Side-chain edits in a minibinder against Nitrospira archease

The target was archease from an unclassified Nitrospira, possibly just one domain of the protein, and the binder was a helical design of 72 residues.

Target sequence: MTDDMGKAHRFLDEIVLGDLAFEATGNSVSELFAAAGLAVIEVMADPLTVETNWTKDCFLSESELEDLFFEWLNSIVFIKDVEGVVFHKVHAMVRQDSENNLWHLDATLTGDRVDAARQDLRTDVKAVTKHLFEIRHDESGWYARAVLDL

Starting binder: DLEFFFYFFNKFKKNIKNGEAKKLLARILALLKEEGGEKEAEKLLWQIKKEFPDQFREVIKIYHEFKEELKQ

The two are predicted to dock like this:
């Protein structure tokens, strides 16, 4: 599978039936969160077929970065379920608040209400799981792997 | 309010098996009747997703069906 279109994520074929895994990378933690968020939204619908009539800001804080990342990805799925939307794009800014020992996410999700006549809808995502869940930073940059429950 | 309770009482109680999830759902539906209660209802939905993930799909179906009925 190519990492085509210059995307910082790719889907993995080797996961058990009924799940889908992806890897994501970034030069910064914000870029990693955005790349992983894009992977999640792409599973649900082709973003190029989703208009931008709906927007929501998302604000999260956690003491551990891995917990923030997990909550971020699951927030996308939760918002899809609650608002009945699919997505066009995601923006994410992550910062460390050393004074309070917290990590903060400020994100924006843009998309539109589900409309199968106009959108290329793909797969419903139930959750992001803790199975094989990983986020790390090394000399090559930021890396993450996540498994989606379909 | 009592008519509203009986109306949804028949719609959801058999479909949610966990007692705590059922209590949270009942509170969610009550909050949806109140002006400005939707944000608190969403927090409780998030709590159900985290604490009772096997119930969440049915909860979210009931939530949306209830919201549609409120429009009528």
């Amino acid at each position: 599978m190519t990492d085509d279109m210059g995307k910082a994520h790719r889907f993995l074929d080797e996961i058990v039936l009924g799940d889908l895994a992806f890897e994501a990378t970034g030069n910064s933690v914000s870029e990693l969160f955005a790349a992983a968020g894009l992977a999640v939204i792409e599973v649900m619908a082709d973003p190029l077929t989703v208009e931008t009539n709906w927007t929501k800001d998302c604000f999260l804080s956690e003491s551990e970065l891995e917990d923030l990342f997990f909550e971020w990805l699951n927030s996308i799925v939760f918002i899809k379920d609650v608002e009945g939307v699919v997505f066009h794009k995601v923006h994410a800014m992550v910062r460390q608040d050393s004074e309070n020992n917290l990590w903060h996410l400020d994100a924006t999700l843009t998309g539109d209400r589900v409309d199968a006549a106009r959108q290329d809808l793909r797969t419903d995502v139930k959750a992001v799981t803790k199975h094989l869940f990983e986020i790390r930073h090394d000399e090559s940059g930021w890396y993450a792997r996540a498994v989606l429950d379909l | 309010d009592l008519e509203f309770f009986f109306y949804f009482f028949n719609k959801f109680k058999k479909n949610i098996k966990n007692g705590e999830a059922k209590k949270l759902l009942a509170r969610i539906l009550a909050l949806l009747k109140e002006e400005g209660g939707e944000k608190e209802a969403e927090k409780l939905l998030w709590q159900i997703k985290k604490e009772f993930p096997d119930q969440f799909r049915e909860v979210i179906k009931i939530y949306h069906e209830f919201k549609e009925e409120l429009k009528q």

The site lay mostly along a target helix, where hydrophobic Phe78 and Val82 sat among polar Glu71, Asn74, Ser75 and Asp81, with Asp124 and Lys126 on a nearby loop and strand. The binder faced it with helices 3 and 4.

All structures and outcomes here were computed rather than measured, and real binding may differ. Each step made one edit to the parent, meaning the best design up to that point.

Step 1. With the starting design as the baseline, F56N sharply lowered predicted affinity. In the parent, Phe56 on binder helix 4 rested against the target's Phe78 and Asp81. With asparagine there, the model could no longer place the binder reliably. A small polar amide probably could not replace the broad surface that the ring offered to Phe78, and the edit was dropped.

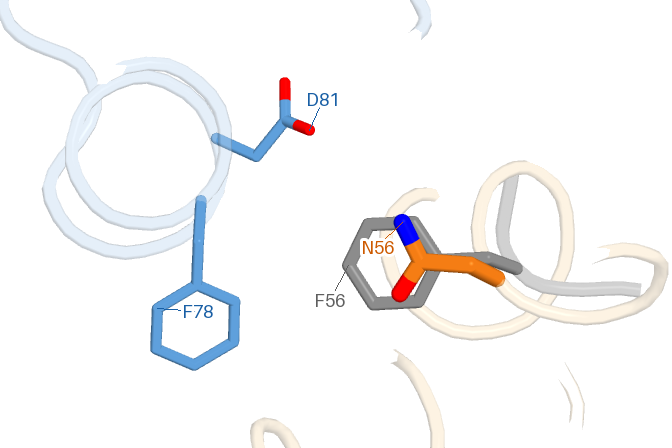
F56N beside target Phe78 and Asp81, with the old side chain in gray, the new one in orange and target residues in blue. These views use one predicted model apiece and draw its polar contacts as dashes; a bond that most other predictions lack is treated as absent in the text.

Step 2. R57D likely made a poorer binder than the parent. Arg57, on binder helix 4, had formed a salt bridge with target Asp124 and lain against target Lys126, whereas aspartate only grazed Lys126. Reversing the charge removed the ion pair and shortened the side chain, which plausibly explained the loss. Arg57 stayed.

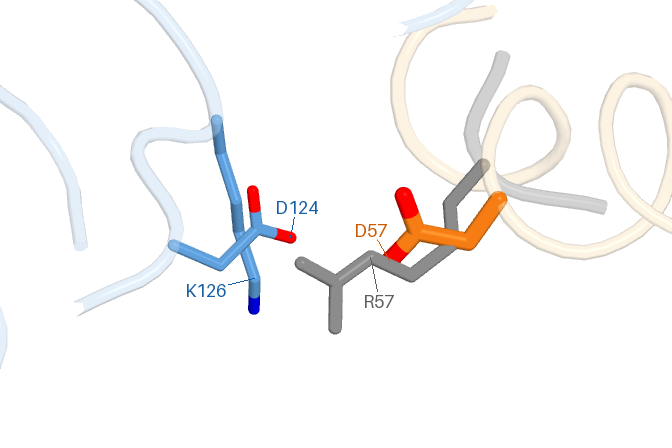
R57D shown with target Asp124 and Lys126.

Step 3. With L45R, binding was expected to fall far below the parent's. Leu45 on binder helix 3 had leaned on target Phe78, and the arginine variant had no dependable bound arrangement. The likely trouble was a long, charged side chain at a hydrophobic contact, where shedding its water would be costly. The parent was kept.

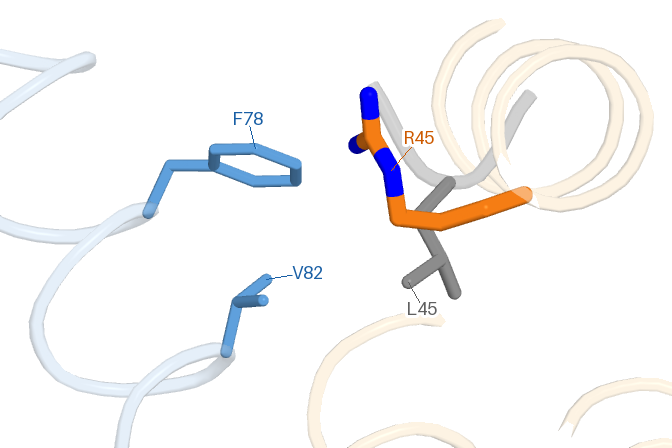
L45R, overlaid on the parent's pose, with target Phe78 and Val82.

Step 4. For the L45I variant, the predicted strength of binding shrank greatly. Where the binder's Leu45 had met target Phe78, isoleucine left the model without a convincing complex, so leucine stayed. The two are equal in size and similarly hydrophobic, but isoleucine branches nearer the backbone and suits helices somewhat less. This suggested that shape mattered here as well as greasiness.

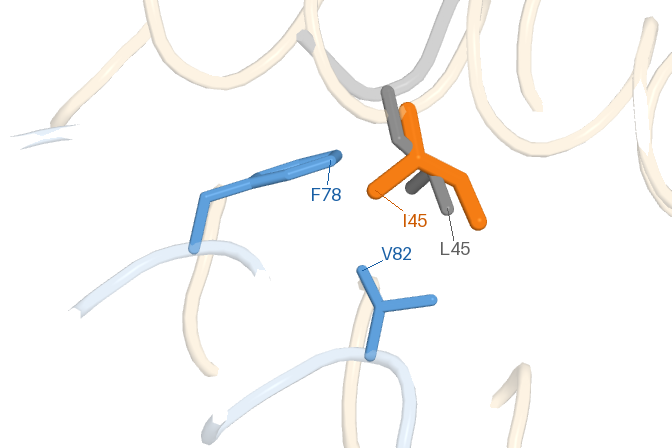
L45I next to target Phe78 and Val82.

Step 5. By the model's reckoning, the I60T variant was a much weaker binder than the parent. Ile60 on binder helix 4 had sat against target Asp81 and Val82, and with threonine the docking became uncertain. Threonine keeps the branching but is smaller and carries a hydroxyl, so it probably gave Val82 too little nonpolar cover. The edit was discarded.

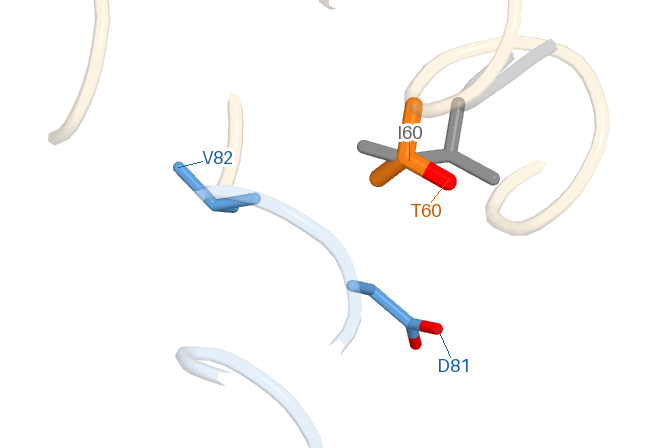
I60T with target Asp81 and Val82.

Step 6. Y63L appeared to improve binding in the prediction. Position 63 on binder helix 4 only brushed target Val82, whether as tyrosine or leucine, so its own contacts did not explain the gain. The changes came elsewhere: binder Glu42 gained a salt bridge to target Lys56 and a contact with Phe78, and binder Lys67 gained a hydrogen bond to the backbone of target Val82. Meanwhile, binder Glu42 and His64 stopped packing against Val82. The smaller leucine may have let the helices settle differently on the site. This variant became the parent.

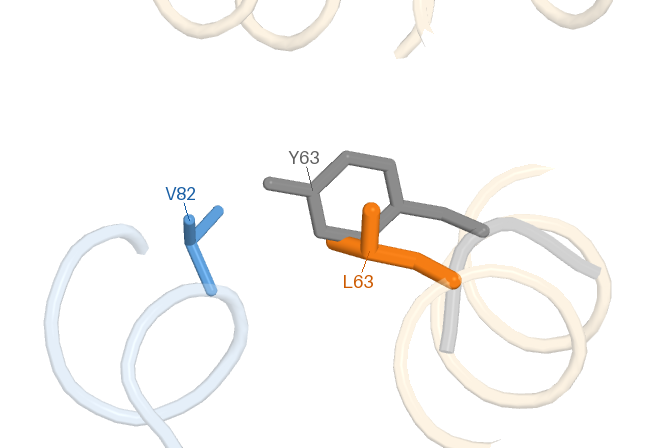
Y63L near target Val82.

Step 7. Relative to the new parent, K13R lowered computed affinity. Position 13 lay on binder helix 1, and neither lysine nor arginine made lasting contact with the target. The charge was also unchanged, so the interface offered no explanation. Lys13 was retained.

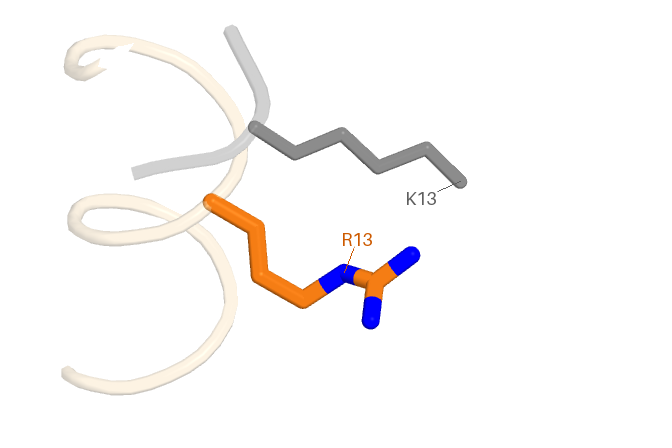
K13R, with no target residue near enough to draw.

Step 8. L45N likely gave a far poorer binder than the parent. By now the binder's Leu45 touched both Phe78 and Val82 of the target, and with asparagine no trustworthy binding mode emerged. A polar amide would be an awkward partner for those nonpolar side chains. Taken with the arginine and isoleucine results, this pointed to a need for both leucine's hydrophobicity and its shape, and leucine remained.

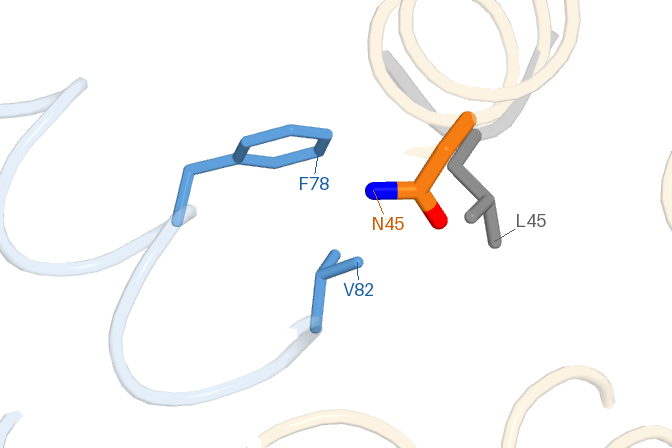
L45N, superimposed on the parent's pose, with target Phe78 and Val82.

Step 9. With F56W in place, binding was expected to increase over the parent's. Tryptophan kept the contacts that binder Phe56 had made with target Phe78 and Asp81, reached Val82 too, and formed a hydrogen bond to Asp81. Further along helix 4, binder Leu63 now settled against target Val82, and binder His64 against target Glu83. An indole offers a larger ring system plus an NH donor, which seemed to suit a hydrophobic patch with an acidic edge. Asparagine can donate hydrogen bonds as well, so step 1 suggested that a donor without the ring was not enough. F56W was carried forward with Y63L.

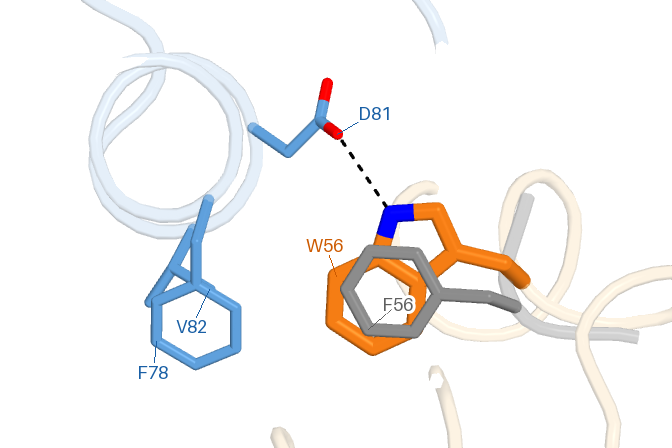
F56W among target Phe78, Asp81 and Val82.

Step 10. For W46K, modelled binding strength dropped steeply. Trp46 on binder helix 3 had spread across target Asn74, Ser75 and Phe78, but the lysine variant could not be positioned with any certainty. A thin, flexible, charged chain was presumably a poor substitute for a flat ring lying along the target helix. Trp46 stayed.

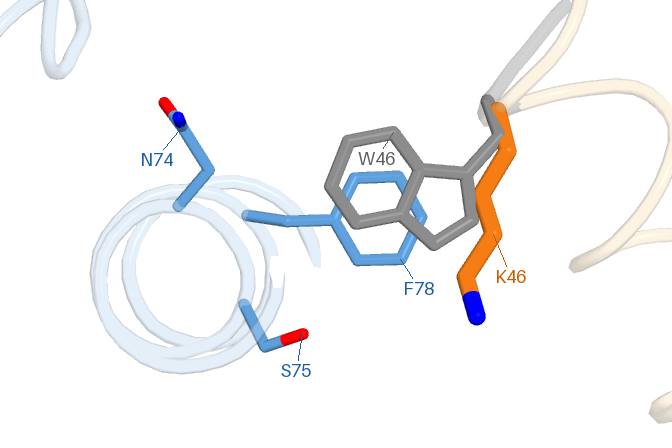
W46K beside target Asn74, Ser75 and Phe78.

Step 11. The model judged the K67V variant a much weaker binder than the parent. Lys67 on binder helix 4 had been hydrogen bonded to the backbone of target Val82 since step 6, and with valine the complex was poorly defined. Valine has neither the reach nor a side-chain donor for that bond, and it is also less favorable in a helix. Either could have contributed, and the edit was not kept.

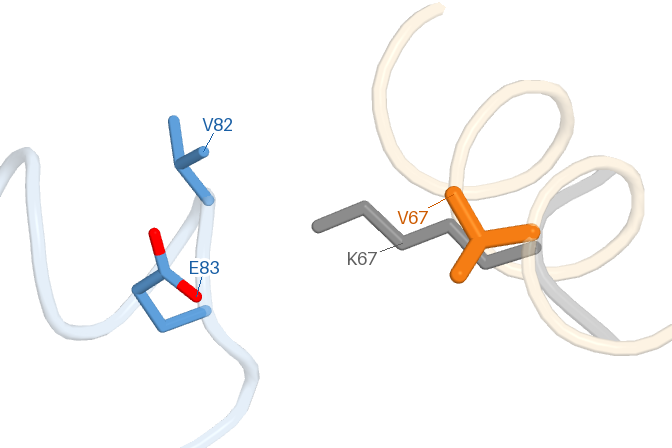
K67V, laid over the parent's pose, with target Val82 and Glu83.

Step 12. W46R appeared to impair predicted binding severely. Arginine at binder position 46 still touched target Phe78 and made a hydrogen bond to Ser75, but it lacked tryptophan's packing against Asn74 and Ser75. Target Glu83 also gained a salt bridge with binder Lys67 while losing its contact with binder His64. The new polar interactions apparently did not repay the loss of the broad aromatic face, in line with the lysine result. The parent stood.

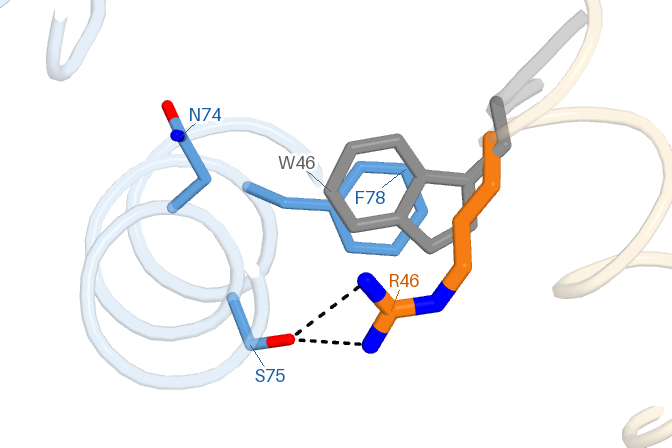
W46R with target Asn74, Ser75 and Phe78.

Step 13. Taking the parent as the baseline, K49Y raised predicted affinity. In that parent, Lys49 on binder helix 3 made a hydrogen bond to the backbone of target Lys126. Tyrosine instead hydrogen bonded to target Asn74 and nestled against Asn74, Val77 and Phe78. Binder Trp46 also picked up target Glu71 and binder Arg57 regained its packing on target Lys126, while binder His64 lost touch with target Glu83. Tyrosine probably helped by covering more of the hydrophobic patch while still offering a polar group at its rim. K49Y joined Y63L and F56W in the parent.

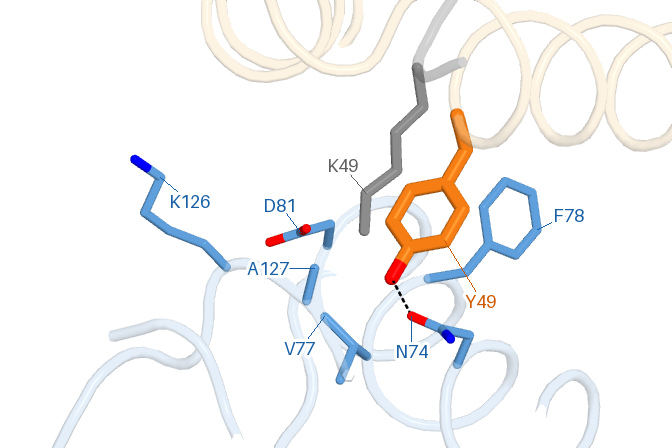
K49Y with target Asn74, Val77, Phe78, Asp81, Lys126 and Ala127.

Step 14. A30I was predicted to leave the binder about on par with the parent. Neither alanine nor isoleucine at this position on binder helix 2 engaged the target consistently, so the added hydrophobic bulk seemed to have nothing to bind. The edit was not adopted.

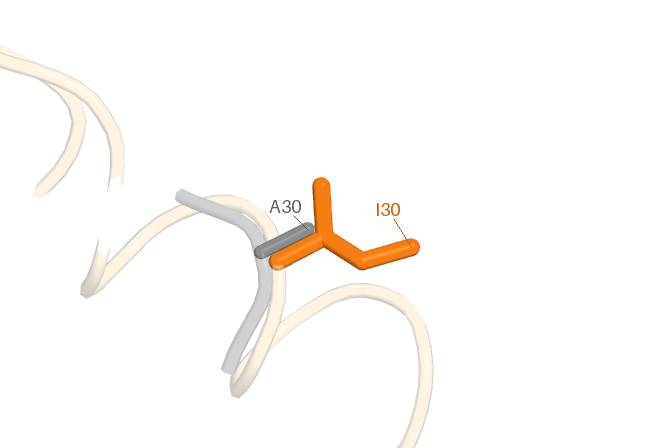
A30I, with no target residue close enough to show.

Step 15. With F4I, binding was expected to stay roughly level with the parent's. Position 4 on binder helix 1 had no persistent target contact before or after. The only shift was that binder Arg57 now lay near the like charge of target Lys126 instead of target Lys80, perhaps trading one repulsion for another. Phe4 was kept.

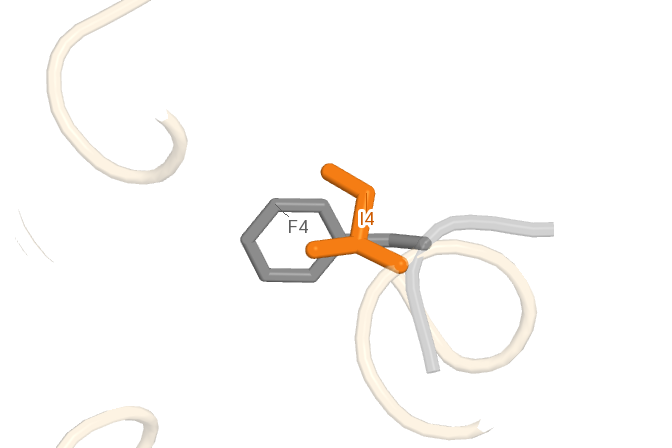
F4I, with no target residue within drawing range.

Step 16. For the N10G variant, computed binding strength persisted at about the parent's level. Asn10 on binder helix 1 had no stable partner on the target, and neither did glycine. Glycine generally destabilizes helices, so this outcome should not be read as proof that folding was unaffected. The parent was left unchanged.

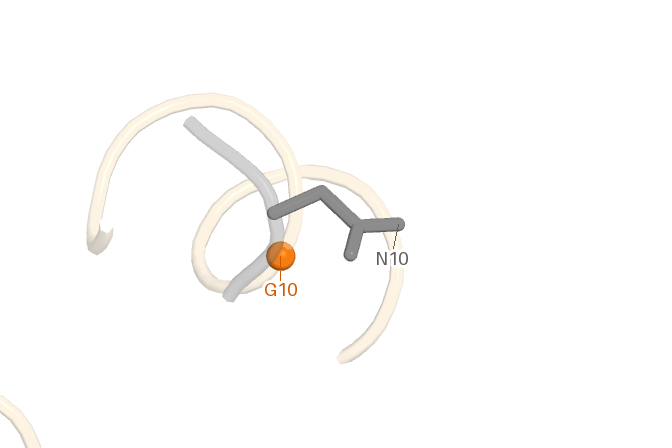
N10G, with no target residue near enough to appear.

The best design overall was the one from step 13, carrying K49Y, F56W and Y63L, and it was predicted to bind far better than the starting design.

Final binder: DLEFFFYFFNKFKKNIKNGEAKKLLARILALLKEEGGEKEAEKLLWQIYKEFPDQWREVIKILHEFKEELKQ

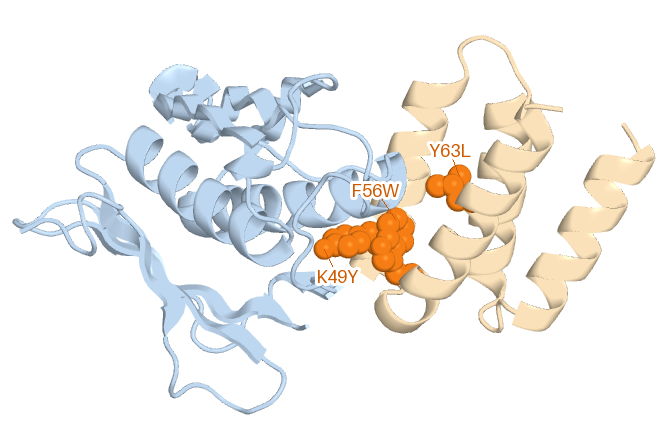
The whole final complex, with the target in pale blue, the binder in pale orange and the side chains changed by K49Y, F56W and Y63L as orange spheres.

For this target, the predictions favored closely fitted hydrophobic and aromatic cover over Phe78 and Val82, with hydrogen bonds around the edge. On binder helix 3, that meant leucine at 45, tryptophan at 46, and a tyrosine at 49 that reached target Val77 and bonded to Asn74. On helix 4, it meant a tryptophan at 56 bonding to target Asp81, a nonpolar isoleucine at 60, and leucine in preference to tyrosine at 63.

Around that core, the favored design used polar side chains with good reach. Binder Arg57 paired with target Asp81 and Asp124, and binder Lys67 bonded to the backbone of target Val82. Binder Glu42 paired with target Lys56 and binder His64 bonded to the backbone of target Asp81, though positions 42 and 64 were never edited.

The predictions argued against small polar residues at binder positions 45, 56 and 60, positive charges at 45 and 46, an acid at 57, and valine at 67. Even isoleucine was a poor stand-in for Leu45, and the edits tried on helices 1 and 2 brought no predicted gain.